# Shaping a nanobody against a probable nicotinate-nucleotide adenylyltransferase

The nanobody covers a surface of helices, loops and short stretches of strand on a probable nicotinate-nucleotide adenylyltransferase from Chloroflexota. All structures and binding effects here are computed rather than measured, so they may be mistaken.

Target sequence: MERLGILGGTFDPPHIGHLWLAEAACQQLKLDRVLFLPAGQPPHKQDHIISPARHRLEMTRLAVSNNERFAVDDQDVMRPPPHYTLTLLNLLHQRFPEALFWLLIGSDSLQDLPTWYQPGEILTLARFGVLPRSGIPVDWVSLTQALPRVESAVDFVKAPTIELSATEMRLWLKSGWSLRYLVPQAVLEYIAVHGLYQE

Starting nanobody: QVQLQESGGGLVQAGGSLRLSCAASERSISTLSVGWYRQAPGKEREFVATISRSRLTDYADSVKGRFTISRDNAKNTVYLQMNSLKPEDTAVYYCAAEDDFGVDDKEYWGQGTQVTVSS

In silico complex, binder last:
């Protein structure tokens, strides 16, 4: 049975924080692969808020190209809204029927899990690989009251955190600052060729 | 989870000023990027201004030099100072917070406040 990590995100741009989480989770949770799933454009967002999906997909492919355990999946980009995690998992189970899934998330997203679409059903389809976020402990009392089985489905990733924000990086690029060492070189070259983040 | 509430909208004559506030609750804004968006009737929602947690700012070309975004983390509030208002600025103004510091991108929206600029 293949052990698959699922790392969703906008990846605008992908950066070393994304890559480090995927690497740490892959090692500690003994994952065979990590699938990077760039988010489809959410309803009500304008193109100038996030880069078009074709660019985010290609930047992500470039970011992971040197790691045989990382792959990019376009399922979230290709499917119609609404973009619920539950429906994504159903599609992934159809594509990988013999796989076990770990949703790779931060602890603040874990705290928000009861607000997702049908979170109890999500717990039947996947485990969670959770990176703790400094300064905000998980409120297990409220979380388990809402979702009694959640604690048994969570595996923590014990790794140093990298506190990076894609929003900060886009503003740094617009200000003429370099993202060298924060974003893979091939991604930076792609950004330059296509004039991303200059407006 | 963060809850956002806009205030400070209203009716103003062209050339006038308004200050919008976006008050947050349930969570500190100190780890969030916060922005303002606006939507006129029959038009798509458009970007107005953003301020990152490190206070880097960006503005739409149509408002540069007239609008100023700022944040007061101690009051858990973001402000939009709107000067030299034009009838084209008439819209519902929404604040939105983004948490892209973790592995998941999260977005939270307020309910909006009406700004009407009479000629």
């Amino acid at each position: 049975m293949e052990r698959l990590g699922i790392l969703g995100g906008t990846f605008d741009p992908p950066h070393i924080g994304h890559l480090w989480l995927a690497e740490a989770a892959c090692q500690q949770l003994k994952l065979d692969r990590v699938l990077f799933l760039p988010a489809g454009q959410p309803p009500h967002k304008q193109d100038h808020i996030i880069s078009p999906a074709r660019h985010r997909l290609e930047m992500t492919r470039l970011a992971v190209s040197n790691n045989e355990r990382f792959a990019v999946d376009d399922q979230d980009v290709m499917r119609p809204p609404p973009h619920y995690t539950l429906t994504l998992l159903n599609l992934l189970h159809q594509r990988f029927p013999e796989a076990l899934f770990w949703l790779l998330i931060g602890s603040d997203s874990l705290q928000d899990l009861p607000t997702w679409y049908q979170p109890g059903e999500i717990l039947t389809l996947a485990r969670f690989g959770v990176l703790p976020r400094s300064g905000i402990p998980v409120d297990w009392v409220s979380l388990t009251q809402a979702l009694p089985r959640v604690e048994s489905a969570v595996d923590f990733v014990k790794a140093p955190t990298i506190e990076l924000s894609a929003t900060e990086m886009r503003l740094w690029l617009k200000s003429g600052w370099s993202l060298r060492y924060l974003v893979p070189q091939a991604v930076l070259e792609y950004i330059a060729v296509h004039g991303l983040y200059q407006e | 989870q963060v809850q956002l509430q806009e205030s400070g909208g209203g009716l103003v004559q062209a050339g006038g000023s308004l200050r919008l506030s976006c008050a947050a609750s349930e969570r500190s804004i100190s780890t969030l990027s916060v922005g303002w968006y606006r939507q006129a009737p029959g038009k798509e929602r458009e970007f107005v201004a953003t301020i990152s947690r490190s206070r880097l700012t960006d503005y739409a070309d149509s408002v540069k030099g007239r609008f100023t975004i700022s944040r007061d983390n101690a009051k858990n509030t973001v402000y939009l100072q709107m000067n030299s208002l034009k009838p084209e600025d008439t819209a519902v103004y929404y604040c939105a917070a983004e948490d892209d510091f973790g592995v998941d991108d999260k977005e939270y929206w307020g309910q909006g406040t009406q700004v009407t600029v009479s000629s």

Numbering runs sequentially along each chain, not by an antibody scheme. Substitutions are always in the binder, and each design is built on and compared with the current lead, initially the starting nanobody.

1. What does S33R+D100G do, when S33 in CDR1 only grazes target T167 and D100 in CDR3 hydrogen-bonds to target S165 and T167? Prediction: The design is expected to be a much weaker binder. It cannot be placed reliably on the target. Lost hydrogen bonds or the bulky arginine could be responsible.

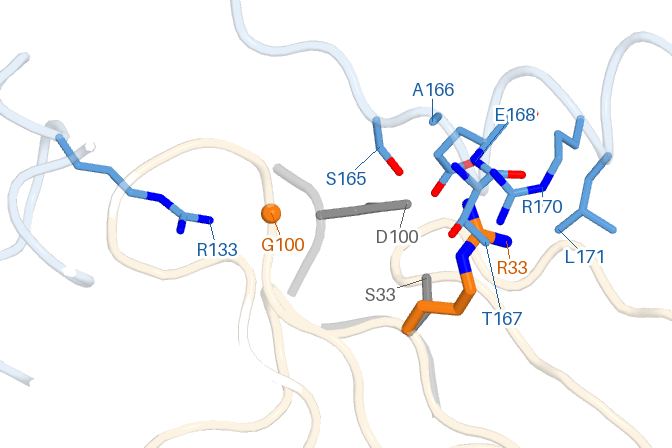
S33R+D100G laid onto the starting pose near target S165 and T167, with old side chains gray, new ones orange and target residues blue. In every panel, a dashed line is a polar contact in that particular model; the description keeps to bonds found in a majority of the models.

2. S52 in CDR2 hydrogen-bonds to target E168, while G102 in CDR3 has no lasting partner. How does S52V+G102P fare? Prediction: The pair is predicted to stabilize the complex and gives the new lead. V52 rests against target E168 and L171, and P102 meets target H15, G17 and H18, with a backbone hydrogen bond to H18. Added packing and a stiffer loop may both contribute.

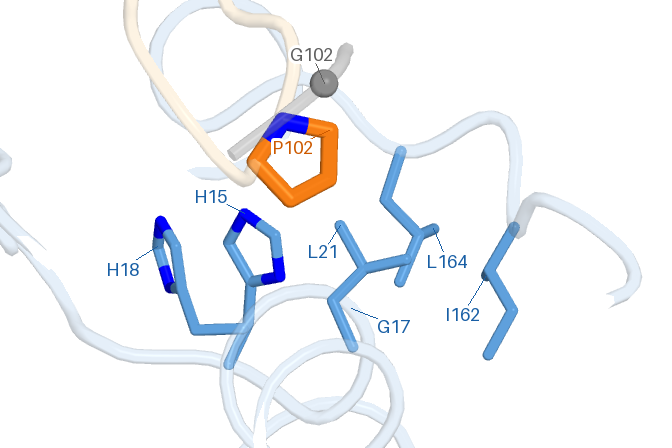
G102P near target H15, G17 and H18, with the old binder laid onto the new pose.

3. In the current lead, E107 of CDR3 lies against target H44. What follows from E107T? Prediction: The substitution is predicted to be beneficial and is kept. Threonine scarcely reaches target H44 and K45, but binder D104 gains a backbone hydrogen bond with target G8, so the benefit may be indirect.

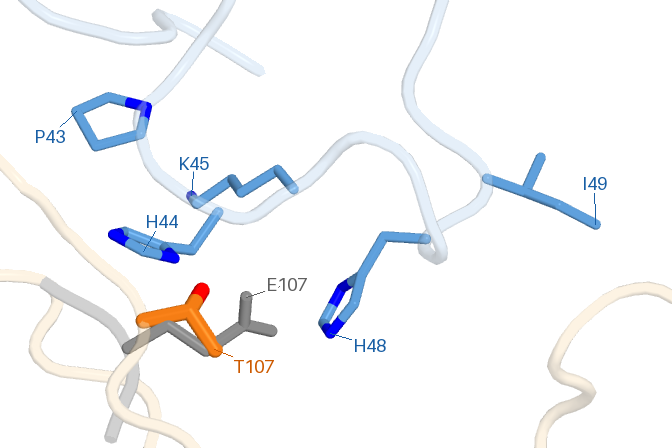
E107T beside target H44 and K45.

4. In CDR3, D99 forms a salt bridge with target R133, D104 hydrogen-bonds to target G8, G106 and S109, and both sit near the target's acidic D108. What about D99K+D104F? Prediction: It is far inferior by the score. The binder shifts, with K99 pairing with target D112 and F104 touching target G8 and T85. These contacts apparently cannot replace the old polar network.

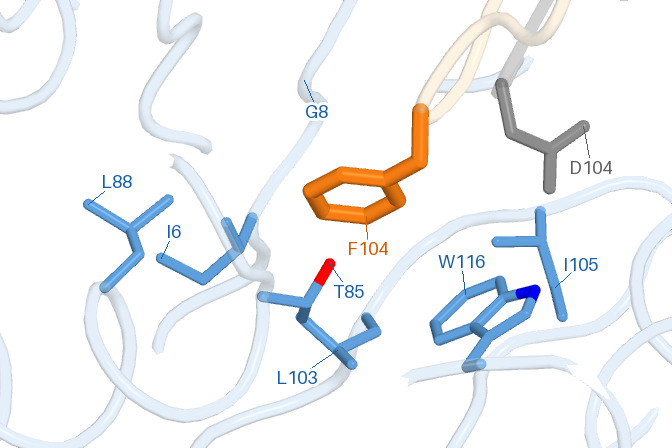
D104F with target G8 and T85.

5. What if the same lysine comes in D99K+F101Y, changing a CDR3 ring that lies against target G106, L131, R133 and T161? Prediction: This is predicted to destabilize the complex greatly. K99 forms salt bridges with target D108 and D112, and Y101 contacts target D108 and R133. Suspicion falls on the shared D99K, though neither design isolates it.

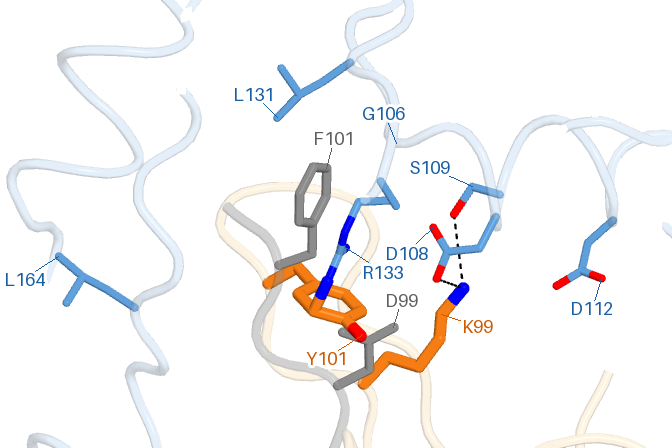
D99K+F101Y among target D108, D112 and R133.

6. How does D104F do alone, replacing the aspartate that bonds to target G8, G106 and S109? Prediction: A weaker binder is expected. The ring settles against target G106, L131 and R133, packing that here seems not to repay the lost hydrogen bonds.

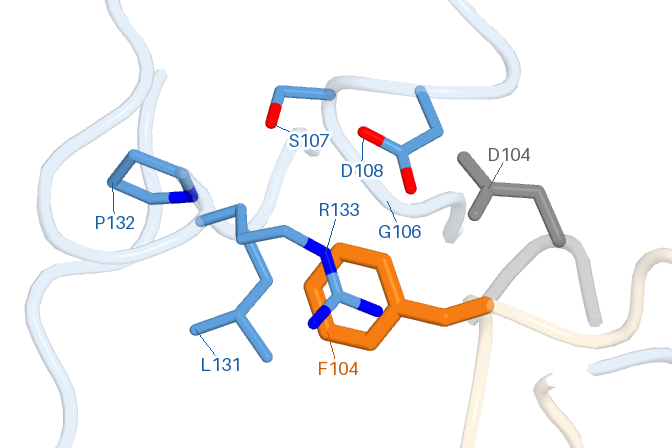
D104F near target G106, L131 and R133, with the old binder laid onto the new pose.

7. R53 in CDR2 makes a salt bridge with target E168. What is the effect of R53Y? Prediction: It is predicted to be deleterious. Tyrosine leans on E168 and bonds to it through the backbone, but offers no positive charge, which this acidic spot probably prefers.

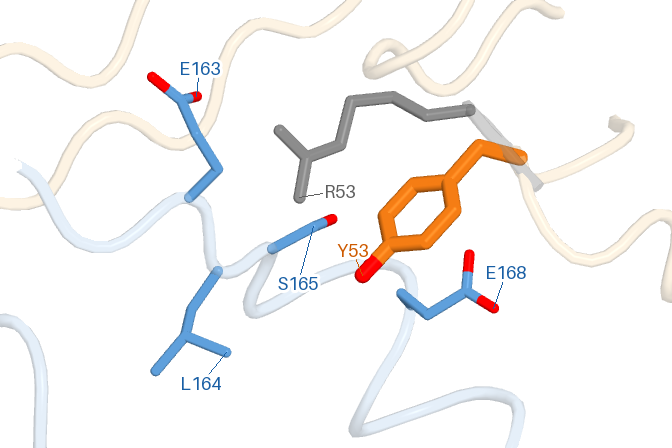
R53Y beside target E163 and E168.

8. What happens with R53Y+F101Y, which alters both the partner of target E168 and the ring against target G106, L131, R133 and T161? Prediction: The design is inferior to the current lead by the score. Y53 bonds to the backbone of target E163, while Y101 retains only G106 and R133. The missing salt bridge and reduced packing may both matter.

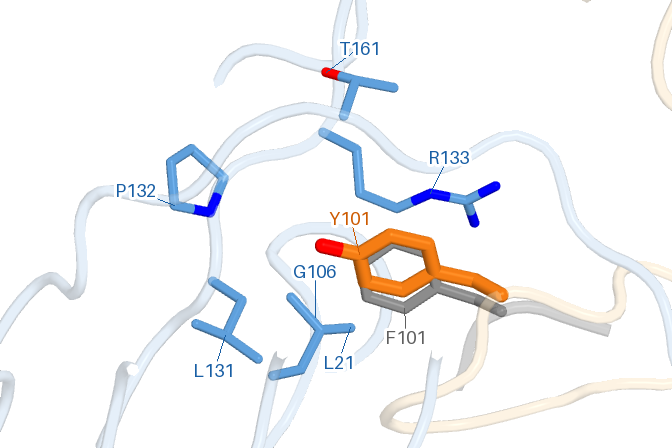
F101Y with target G106, L131, R133 and T161.

9. E98 in CDR3 only brushes target K45 and T167, whereas P102 sits against target G17, H18 and L21. Where does E98Q+P102S lead? Prediction: The pair is predicted to be strongly deleterious. Q98 gains a hydrogen bond to T167, but S102 hardly contacts the target. Losing proline's fit and rigidity is the likelier cause, though it is not tested separately.

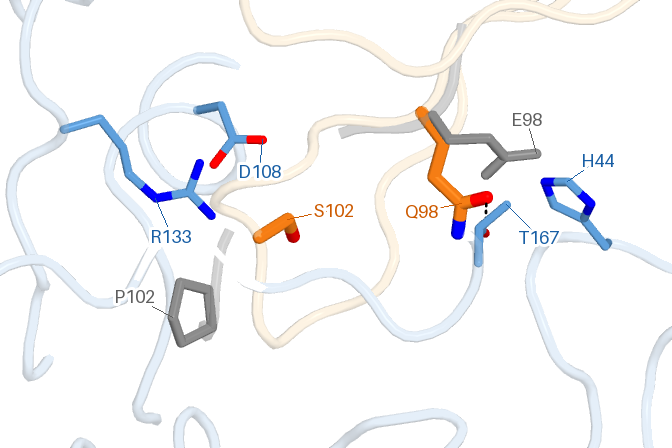
E98Q+P102S near target D108 and T167, with the old binder laid onto the new pose.

10. V103 in CDR3 touches the target's hydrophobic L7, L104 and I105, and T107 skims target H44 and K45. How does V103I+T107N compare? Prediction: It is expected to be a weaker binder. I103 contacts target L7, L21, I105 and G106, and N107 bonds to the backbone of target H44. Binder D104 loses its bond to target G8, but the contacts give no clear explanation.

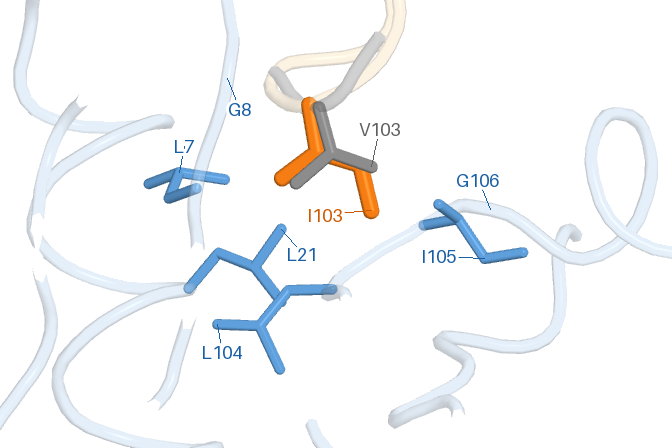
V103I among target L7, L21 and I105.

11. V52 rests on target E168 and L171, and D104 bonds to target G8, G106 and S109. What does V52T+D104F bring? Prediction: It is predicted to destabilize the complex. T52 hydrogen-bonds to E168 but leaves L171, and F104 meets target G106, D108, L131 and R133. Since D104F alone also falls short, threonine's share is uncertain.

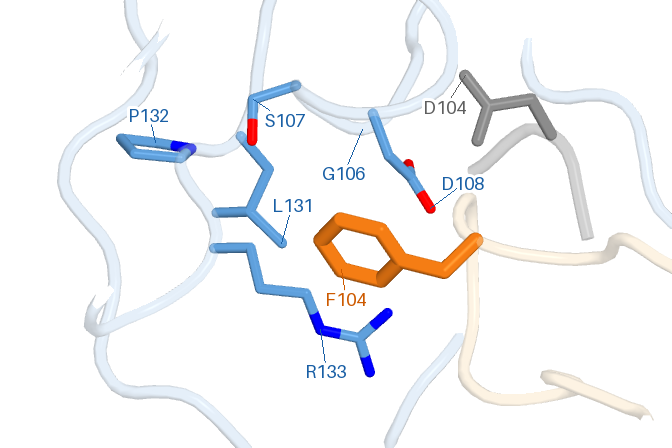
D104F by target G106, D108 and L131, with the old binder laid onto the new pose.

12. And E98I+D104F, which replaces that same bonded aspartate along with the glutamate skimming target K45 and T167? Prediction: This design is expected to be a stronger binder and becomes the current lead. I98 packs against T167, and F104 against target G106, D108, L131 and R133. The pose shifts, bringing binder S54 and L56 into contact with target W172. Isoleucine may favor a seating that suits the ring, but without E98I alone the credit cannot be divided.

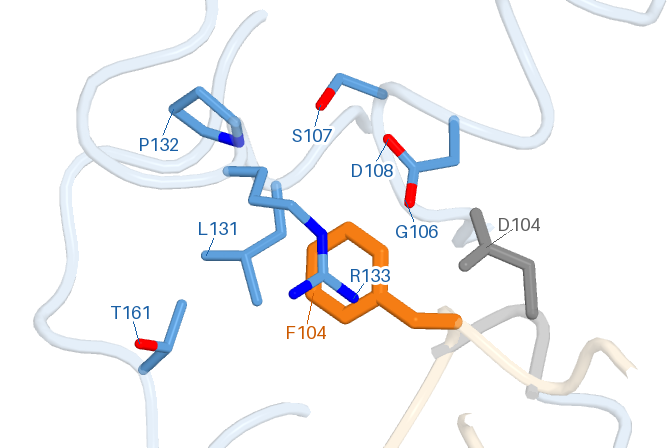
D104F against target D108, L131 and R133, with the old binder laid onto the new pose.

13. T31 in CDR1 just reaches target E163, and F101 now lies along target E163, L164 and S165. What comes of T31Y+F101S? Prediction: The result is inferior by the score. Y31 finds no stable partner, S101 makes little contact, and binder F104 loses much of its packing. The F101 ring may therefore also support the loop around it.

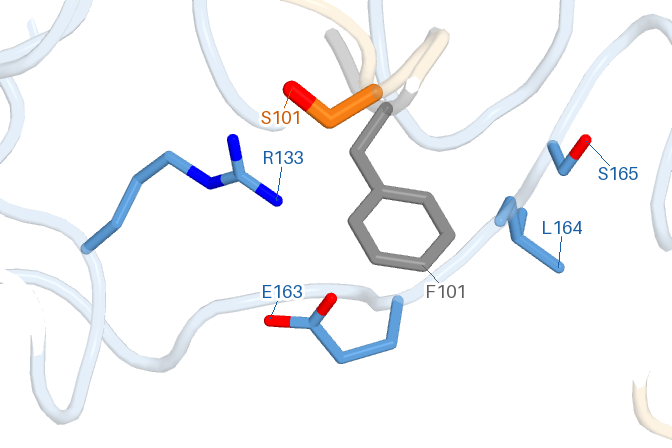
F101S beside target E163, L164 and S165.

14. R53 pairs with target E168, while D100 bonds to target S165 and T167 and the backbone of A166 and T167. How does R53Y+D100Y turn out? Prediction: It is predicted to be severely deleterious. No dependable pose emerges. R53Y alone costs less on an earlier lead, which suggests that the small, charged D100 is hard to replace.

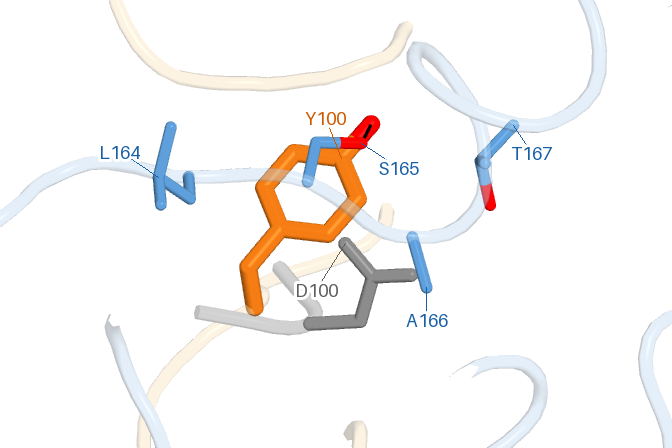
D100Y with target S165, A166 and T167.

15. D99 still pairs with target R133, close to the like charge of target D108. What does D99K do alone? Prediction: A much weaker binder is expected. Lysine forms a salt bridge with D108, but the pose shifts and binder F101 leaves target E163 and S165. The original bridge probably positions CDR3 in a way the new one cannot.

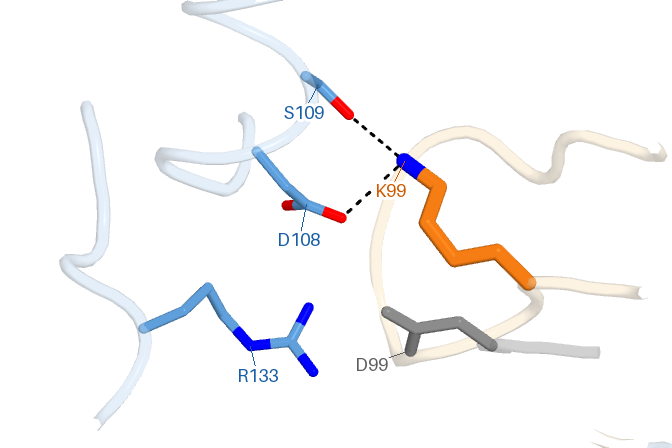
D99K near target D108 and R133.

The best design overall is design 12, carrying S52V+E98I+G102P+D104F+E107T. It is far superior to the start by the score, and its interface is predicted with confidence.

Final sequence: QVQLQESGGGLVQAGGSLRLSCAASERSISTLSVGWYRQAPGKEREFVATIVRSRLTDYADSVKGRFTISRDNAKNTVYLQMNSLKPEDTAVYYCAAIDDFPVFDKTYWGQGTQVTVSS

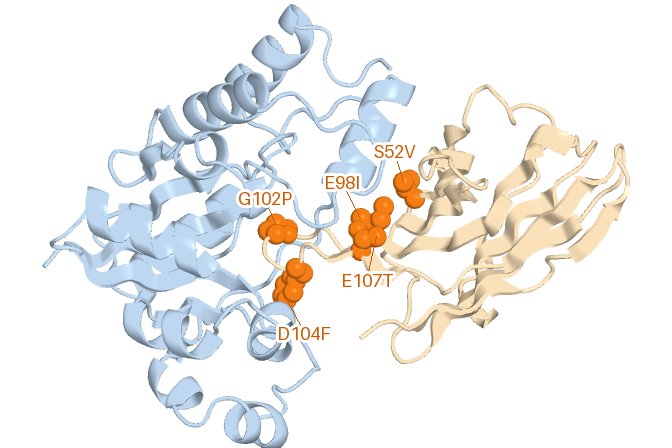
The final complex, with the target pale blue, the binder pale orange and side chains that differ from the start as orange spheres.

The predictions favor a CDR3 with two acidic anchors: D99 for target R133, and D100 for target S165 through T167, where a helix begins. Nonpolar residues follow, with phenylalanine at 101, proline at 102 against target G17 and H18, and valine at 103 against target L21 and I105. Phenylalanine at 104 is favored only alongside isoleucine at 98, and threonine is preferred to glutamate at 107. In CDR2, the favored arrangement has V52 and L56 on target L171, with a positive R53 facing target E168.

The predictions argue against reversing the charge at 99 or putting tyrosine at 53 and, on evidence from paired substitutions only, against replacing D100, F101 or P102.